# Shaping a nanobody against an HxlR family regulator

The surface covered by this nanobody combined a helix bearing both charged and nonpolar side chains, the loop leading into it, and a largely hydrophobic pair of strands joined by a turn. It belonged to the target, a DNA-binding HxlR family transcriptional regulator from Crossiella.

Target sequence: MGNRIDWLGIYRTTRQLHTEWSTAVLAALYGGPLRYMVLRRTMQDGDLAQGKILHDSVLNKTLQILLSEGLIWRKDMTIGMQSIVCYGLTDTAVDLIDRLNTAVPRASERVAR

Starting nanobody: QVQLVQSGGGLVQAGGSLRLSCAASVRLSIINDLGWYRQAPGKQRELVADILNGRYIDYADSGKGRFTISRDNAKNTVYLQMNRLKPEDTAVYYCHAGIYTEDPEEAWGQGTQVTVSS

The predicted pose of the binder on its target:
């Protein structure tokens, strides 16, 4: 039985989620693909912003990392006479989020610190 | 595959109001870009107003403060309320829907003439 734990895979995954805005990108895209400006607005308006300002340079770097790790996809498209860039979650990212969600204690079980 | 059927429009005096309607063949919740464009004679088609992912509403400067985009999810219908109309608003108005996937899809309504007389 191959019950070995993939510690390198775990390390790489948890490092991705420690970047400043990575979880916020995944959360914003969980409901479906978004164009860049909607993604940016959704992230800035969301609870994970915690009052911080999201700069375009930070968002673009975060997107590049998530693209390189295969957690999101990017599509350039022409819709409504406009060239836009759209982002969405890969199946890998959806599976990761669902697994992490079962591992996270429910809010009622968390101890306040 | 998405079909958009427009209604409303017509001739109106300057200062008047019109409401355009656009019924979609699918639920509005699956449409990412939903909005209105217009094309005046001799000009390129331009954005008037849109609702992005059911949340973010944007208006072109030419109609800001006078035009209101809205929707009725139960009727799968998007509206453009146009108030204080000016002759410069004379154009064919088009409803537009875009759906984001890795194989994106878009549709345009058939067009509705709006004519504003002085």
């Amino acid at each position: 039985m191959g019950n070995r734990i993939d510690w390198l895979g775990i390390y790489r995954t948890t490092r991705q989620l420690h970047t400043e805005w990575s979880t916020a990108v995944l959360a914003a895209l969980y409901g479906g693909p978004l164009r860049y400006m909607v993604l940016r607005r959704t992230m800035q308006d969301g609870d994970l912003a915690q009052g911080k300002i999201l700069h375009d340079s930070v968002l673009n770097k975060t997107l590049q990392i998530l693209l390189s790790e295969g957690l999101i996809w990017r599509k350039d498209m022409t819709i409504g006479m406009q060239s836009i860039v759209c982002y969405g979650l890969t199946d890998t990212a959806v599976d990761l989020i669902d697994r992490l969600n079962t591992a996270v204690p429910r809010a009622s079980e968390r101890v306040a610190r | 595959q998405v079909q958009l059927v427009q209604s409303g429009g017509g001739l109106v005096q300057a200062g008047g109001s019109l409401r355009l309607s656009c019924a979609a063949s699918v639920r509005l919740s699956i449409i990412n870009d939903l909005g209105w464009y217009r094309q005046a004679p001799g000009k390129q088609r331009e954005l008037v107003a849109d609702i992005l992912n059911g949340r973010y509403i944007d208006y072109a400067d030419s109609g800001k403060g006078r035009f209101t985009i809205s929707r009725d999810n139960a009727k799968n219908t998007v509206y453009l309320q146009m108030n204080r109309l000016k002759p410069e608003d004379t154009a064919v108005y088009y409803c537009h829907a875009g759906i984001y996937t890795e194989d994106p899809e878009e549709a345009w309504g058939q067009g509705t003439q709006v004519t504003v007389s002085s």

All structures and binding outcomes here came from computation, and none was measured. Residues are numbered sequentially along each chain, without an antibody numbering scheme. Each step made replacements in the reference, meaning the best binder so far, and was compared with it.

## 1. N53S + G98I

In the binder's CDR2, N53 rested against target L34 and V38, while G98 in CDR3 only grazed target I79. The variant came out behind in the prediction and was dropped.

I98 reached target M77 and I79, but S53 made little contact, and binder Y37 and H96 lost their hydrogen bonds to the target G80 backbone. These losses may have outweighed the added packing.

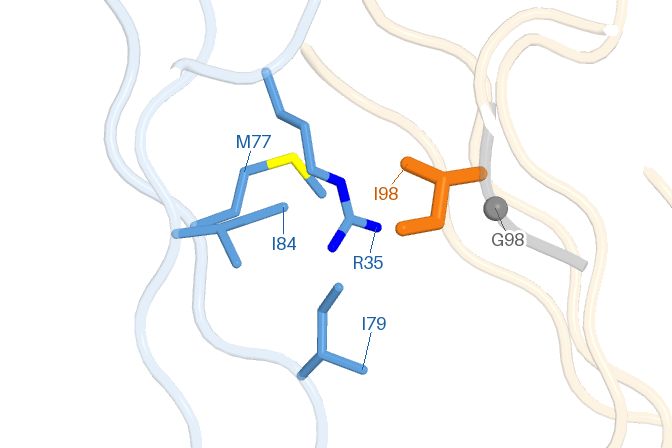
G98I is shown near target M77 and I79, with the old side chain gray, the new one orange and target residues blue. The close-ups each come from a single predicted structure, whose polar contacts are dashed; the text counts only contacts that most of the models share.

## 2. D33E + Y100R

D33 in CDR1 formed a salt bridge with target R35. Y100 in CDR3 hydrogen-bonded to that arginine and lay against target P33, L34, R35, I79, I84 and C86. The modelled interaction got much weaker, so the reference stood.

No reliable binding arrangement emerged. Arginine plausibly suited this mostly nonpolar patch poorly, especially beside target R35, although D33E may have contributed.

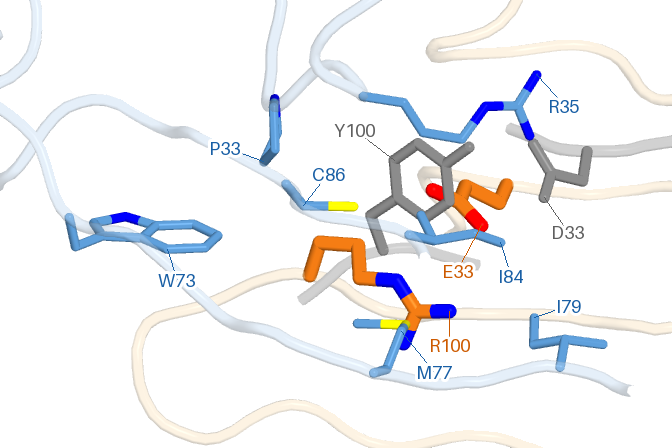
Y100R and D33E are shown with target P33, R35, I79, I84 and C86.

## 3. D33E + L52M

Binder D33 paired with target R35, and L52 in CDR2 touched target R35 and V38. The replacements were predicted to be strongly deleterious and were discarded.

E33 kept the salt bridge and M52 added target L34. However, hydrogen bonds from binder N32 to the target P33 backbone and from binder Y56 to target D45 disappeared, with binder N53 taking over the former. The longer side chains may have shifted the fit, but the contacts did not explain so large a drop.

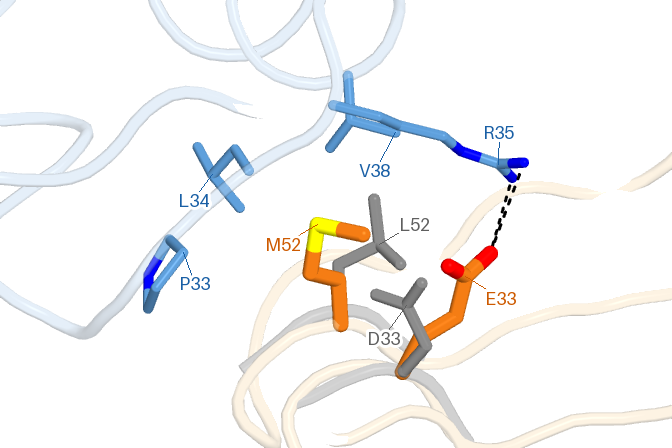
L52M and D33E appear beside target L34, R35 and V38, with the old binder laid onto the new pose.

## 4. N53F + E106N

Binder N53 contacted target L34 and V38, and E106 in CDR3 hydrogen-bonded to the target G80 backbone. This variant was expected to be a far weaker binder and was not kept.

Its placement was too uncertain to assign contacts. A bulky ring at 53 or a shorter reach at 106 could have been responsible.

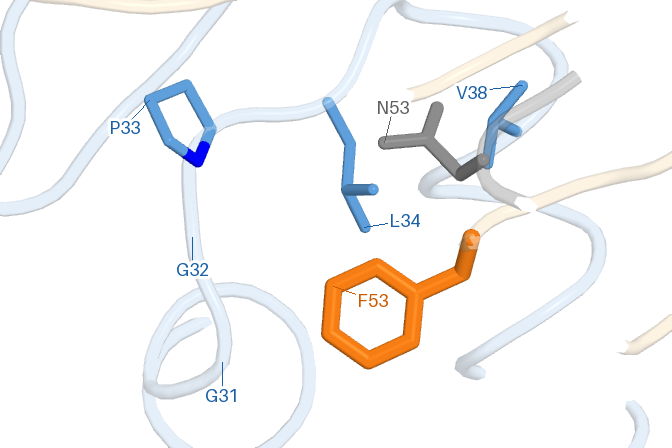
N53F is shown beside target P33, L34 and V38.

## 5. T101S + E106Q

T101 in CDR3 brushed target W73, K75 and M77, while binder E106 bonded to the target G80 backbone. The pair was predicted to be beneficial, and the variant became the reference.

S101 remained peripheral, and Q106 hydrogen-bonded to the target T78 backbone. Binder Y37 and W108 gained packing on target I79, as did binder P104 on target K75, although binder Y37 and H96 lost their bonds to target G80. A neutral amide may have suited this uncharged stretch better than a carboxylate, but neither replacement was tested alone.

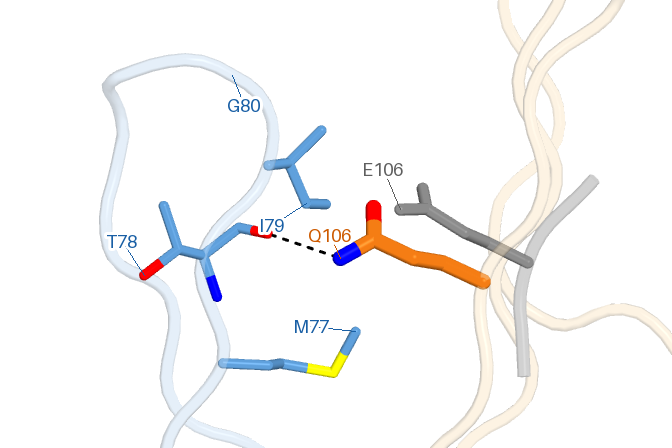
E106Q is shown with target M77, T78, I79 and G80.

## 6. S101D + E102D

Binder S101 lightly touched target W73 and K75. Its neighbor E102 lay against W73 and hydrogen-bonded through its backbone to K75. The variant fell far behind in the prediction and was set aside.

No dependable pose was found. Shortening residue 102 may have cost packing on the tryptophan, or adjacent aspartates may have reshaped CDR3.

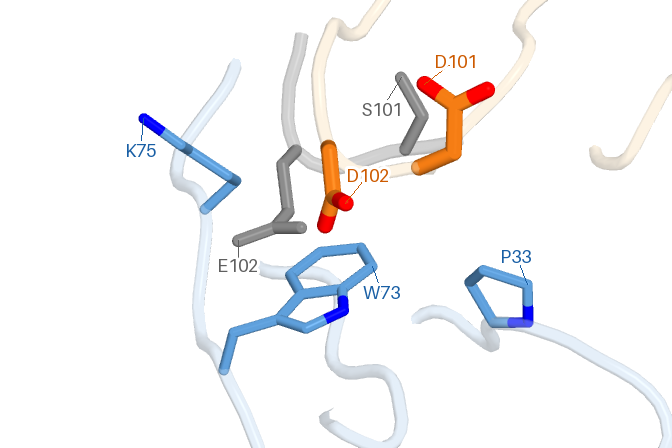
E102D and S101D appear near target W73 and K75, with the variant laid onto the earlier design's pose.

## 7. Y100R + E102A

Binder Y100 now sat against target P33, L34, R35, M77, I84 and C86, with E102 contacting target W73 and K75. Replacing both made the modelled interaction far weaker, leaving the reference unchanged.

The complex could not be placed confidently. This second result with Y100R suggested that the patch preferred an aromatic ring, though alanine also removed most of the side chain at 102.

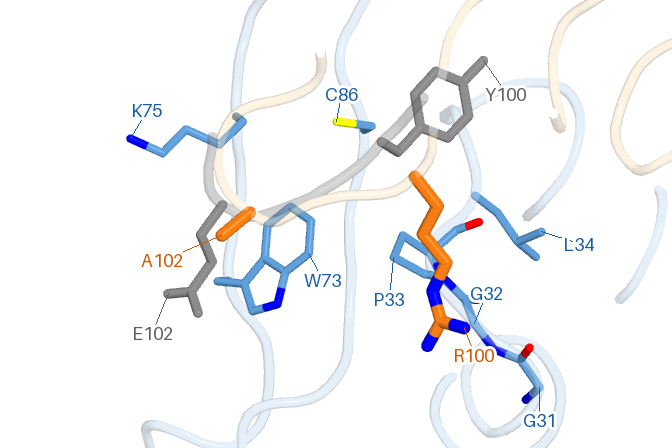
Y100R and E102A are overlaid on the earlier design's pose, near target P33, L34, W73, K75 and C86.

## 8. Y56R + P104D

Y56 in CDR2 lay on target helix residues V38 and R41 and hydrogen-bonded to target D45. P104 in CDR3 touched target K75 and M77. The combination was predicted to be highly deleterious and was dropped.

Without a trustworthy pose, the cause remained speculative. R56 could have repelled target R41, while losing proline could have loosened CDR3.

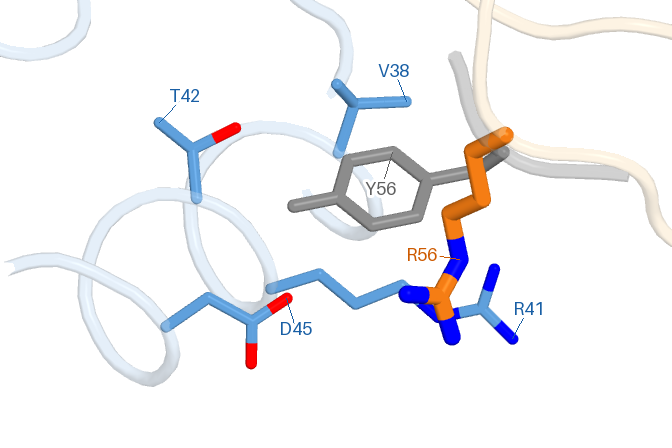
Y56R is overlaid on the earlier design's pose, beside target V38, R41, T42 and D45.

## 9. Y56F + Q106Y

Binder Y56 contacted target V38, R41 and D45, and binder Q106 bonded to the target T78 backbone. The result was expected to be a weaker binder, so the reference stayed.

F56 preserved the packing but lacked the hydroxyl for bonding to target D45. Y106 lay against target M77 and I79 without the backbone bond. Nonpolar contact apparently did not compensate for the polar interactions given up.

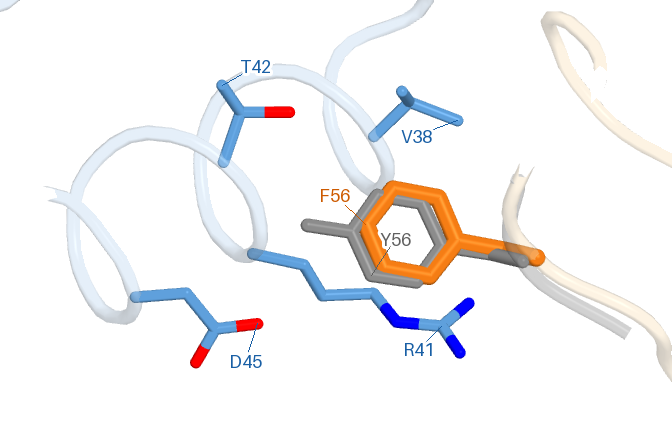
Y56F is shown with target V38, R41, T42 and D45.

## 10. D50L + N53F

D50 in CDR2 scarcely reached target R35, while binder N53 touched target L34 and V38. The modelled interaction weakened, and neither replacement was retained.

F53 kept the same partners, and L50 found no stable one. Binder Y100 gained a hydrogen bond to target R35, but binder N32, Y56 and D58 lost their polar links to target P33, D45 and R41, respectively. The added hydrophobic bulk may have displaced neighboring residues.

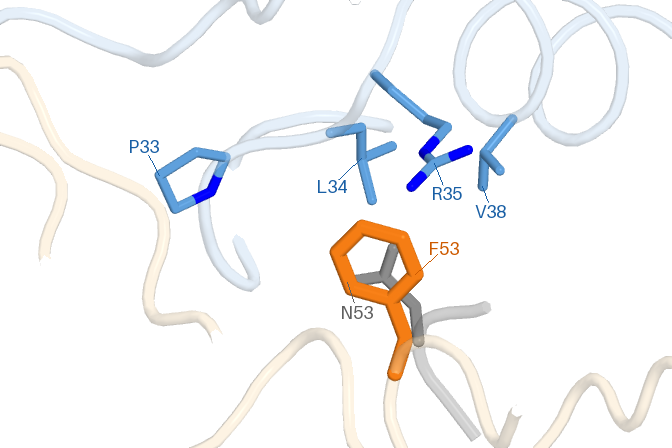
N53F is shown against target P33, L34, R35 and V38.

## 11. L52F + D58E

Binder L52 rested on target R35 and V38, and D58 in CDR2 formed a salt bridge with target R41. This pair came out behind in the prediction and was discarded.

F52 added target L34, while binder E58 and D50 both paired with target R35. The hydrogen bonds to target P33 and D45 vanished, and binder Y100 left target L34. The larger side chains seemingly gained contacts at the expense of the existing fit.

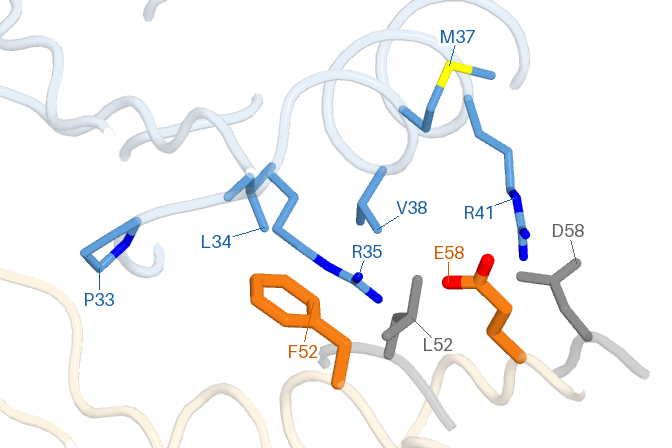
L52F and D58E are shown with target L34, R35, V38 and R41.

## 12. Y100E + E102T

Binder Y100 covered the patch around target P33, I84 and C86, and binder E102 met target W73 and K75. A much weaker binder was predicted, and the reference held.

No convincing arrangement emerged. Like arginine, glutamate probably fitted the nonpolar patch poorly, although E102T could have shared the blame.

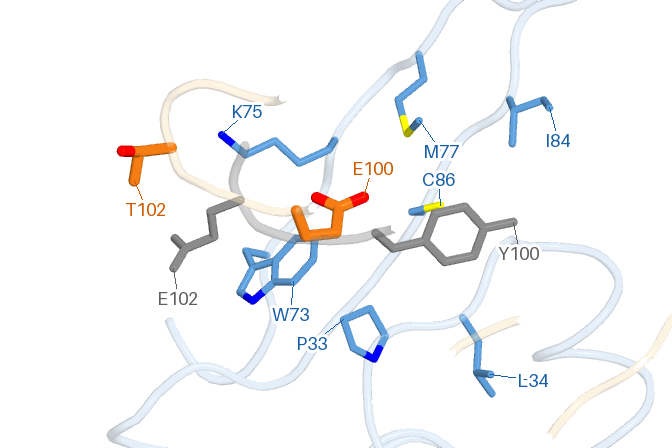
Y100E and E102T appear among target P33, W73, K75, I84 and C86.

## 13. D58Q + H96V

Binder D58 paired with target R41, and H96 in CDR3 leaned on target I79. The modelled interaction got stronger, and both replacements entered the reference.

Q58 only skimmed target Q82, and V96 hardly reached target G80. Binder D33 gained packing on target I79, while binder Y37 moved from that residue to target G80 and bonded to the target M81 backbone. The salt bridge to target R41 and the hydrogen bonds to target D45 and K75 were lost, so none was indispensable here. A better seating against the turn was possible, but the contacts gave no clear explanation.

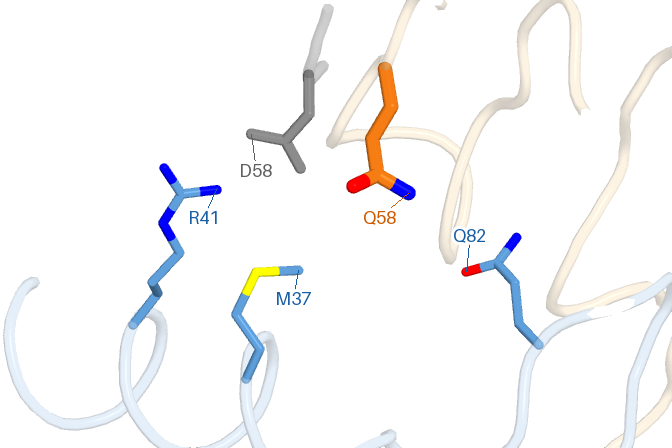
D58Q is shown with target M37, R41 and Q82.

## 14. N32P + Y56D

N32 in CDR1 hydrogen-bonded to the target P33 backbone, and binder Y56 lay on target V38 and R41. The pair was predicted to be severely deleterious and was not carried forward.

P32 made no lasting contact, while D56 formed a salt bridge with target R41. Binder L52 lost target V38, and binder Y37 and D50 lost hydrogen bonds to target Q82. An exposed charge pair probably could not make up for the lost ring packing and hydrogen bonds.

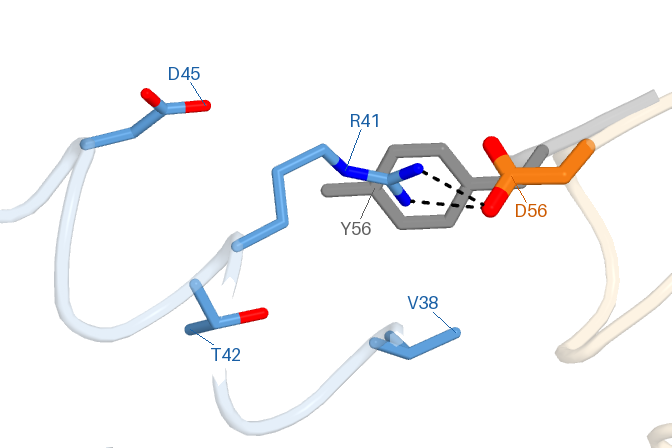
Y56D is shown beside target V38, R41, T42 and D45.

## 15. D33E + Q106D

Binder D33 paired with target R35 and touched target I79. Binder Q106 also touched I79 and by now bonded to the target G80 backbone. The prediction put this variant far behind, so it was dropped.

Both new residues kept those contacts. Elsewhere, binder Y100 lost target I79 and binder E102 regained its bond to target K75, changes that hardly explained the outcome. Every variant containing D33E had fared very poorly, suggesting that length mattered there, but a charge at 106 may also have been costly.

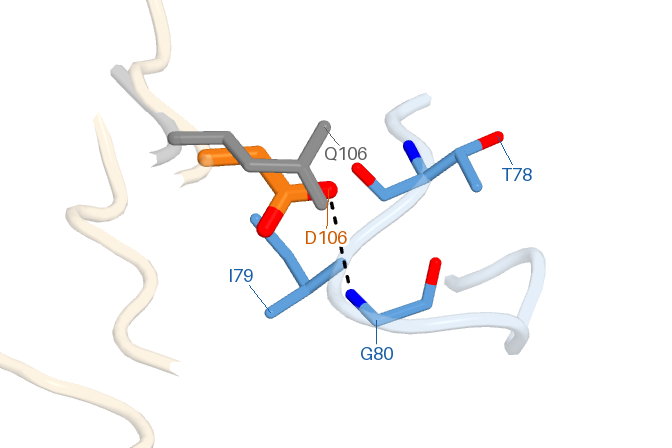
Q106D is shown with target T78, I79 and G80.

## 16. G98L + Y100F

Binder G98 made only glancing contact with target I79. Binder Y100 covered target P33, L34, R35, M77, I79, I84 and C86 and hydrogen-bonded to R35. The variant was expected to be a stronger binder and became the reference.

F100 gave up that bond and target I79 but kept the remaining packing. Binder L98 and Y37 settled against I79, Y37 leaving target G80 and M81, and binder framework residue Q44 reached M81. The ring at 100 thus appeared more important than its hydroxyl, and leucine plausibly filled space left by glycine, though their contributions were not separated.

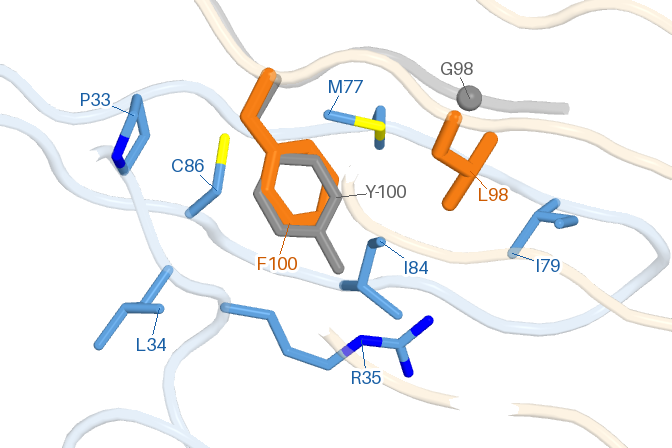
Y100F and G98L are shown among target P33, L34, R35, M77, I79, I84 and C86.

## The resulting design

The best design came from step 16 and carried D58Q + H96V + G98L + Y100F + T101S + E106Q. It came out far ahead of the starting nanobody in the prediction, with a confidently modelled interface.

Final sequence: QVQLVQSGGGLVQAGGSLRLSCAASVRLSIINDLGWYRQAPGKQRELVADILNGRYIQYADSGKGRFTISRDNAKNTVYLQMNRLKPEDTAVYYCVALIFSEDPEQAWGQGTQVTVSS

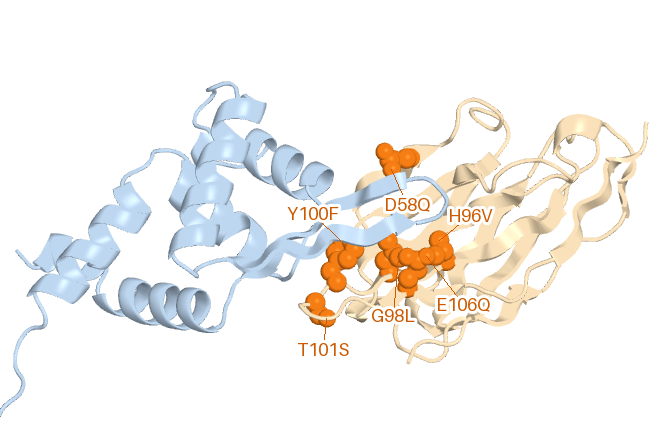
The whole final complex is shown with the target pale blue, the binder pale orange and side chains that differ from the start as orange spheres.

## What this target wants from a binder

The predictions favored hydrophobic coverage of the target's strands and adjoining loop. An aromatic ring at binder position 100 occupied the patch formed by target P33, L34, R35, M77, I84 and C86, while binder Y37, V96, L98 and W108 gathered around target I79. Glutamine at 106 bonded to the nearby target backbone, and binder E102 and P104 covered target W73, K75 and M77.

Toward the helix, they favored keeping binder N32 for the target P33 backbone, the short acid D33 for target R35, and binder L52, N53 and Y56 around target V38. Position 58 accepted neutral glutamine, which finally rested on target M37.

Because replacements came in pairs, individual warnings remained inferences. The predictions argued against charge at 100, glutamate at 33, bulky rings at 52 or 53, and replacing N32, Y56, E102 or P104. They also disfavored adding salt bridges at the cost of established packing and hydrogen bonds.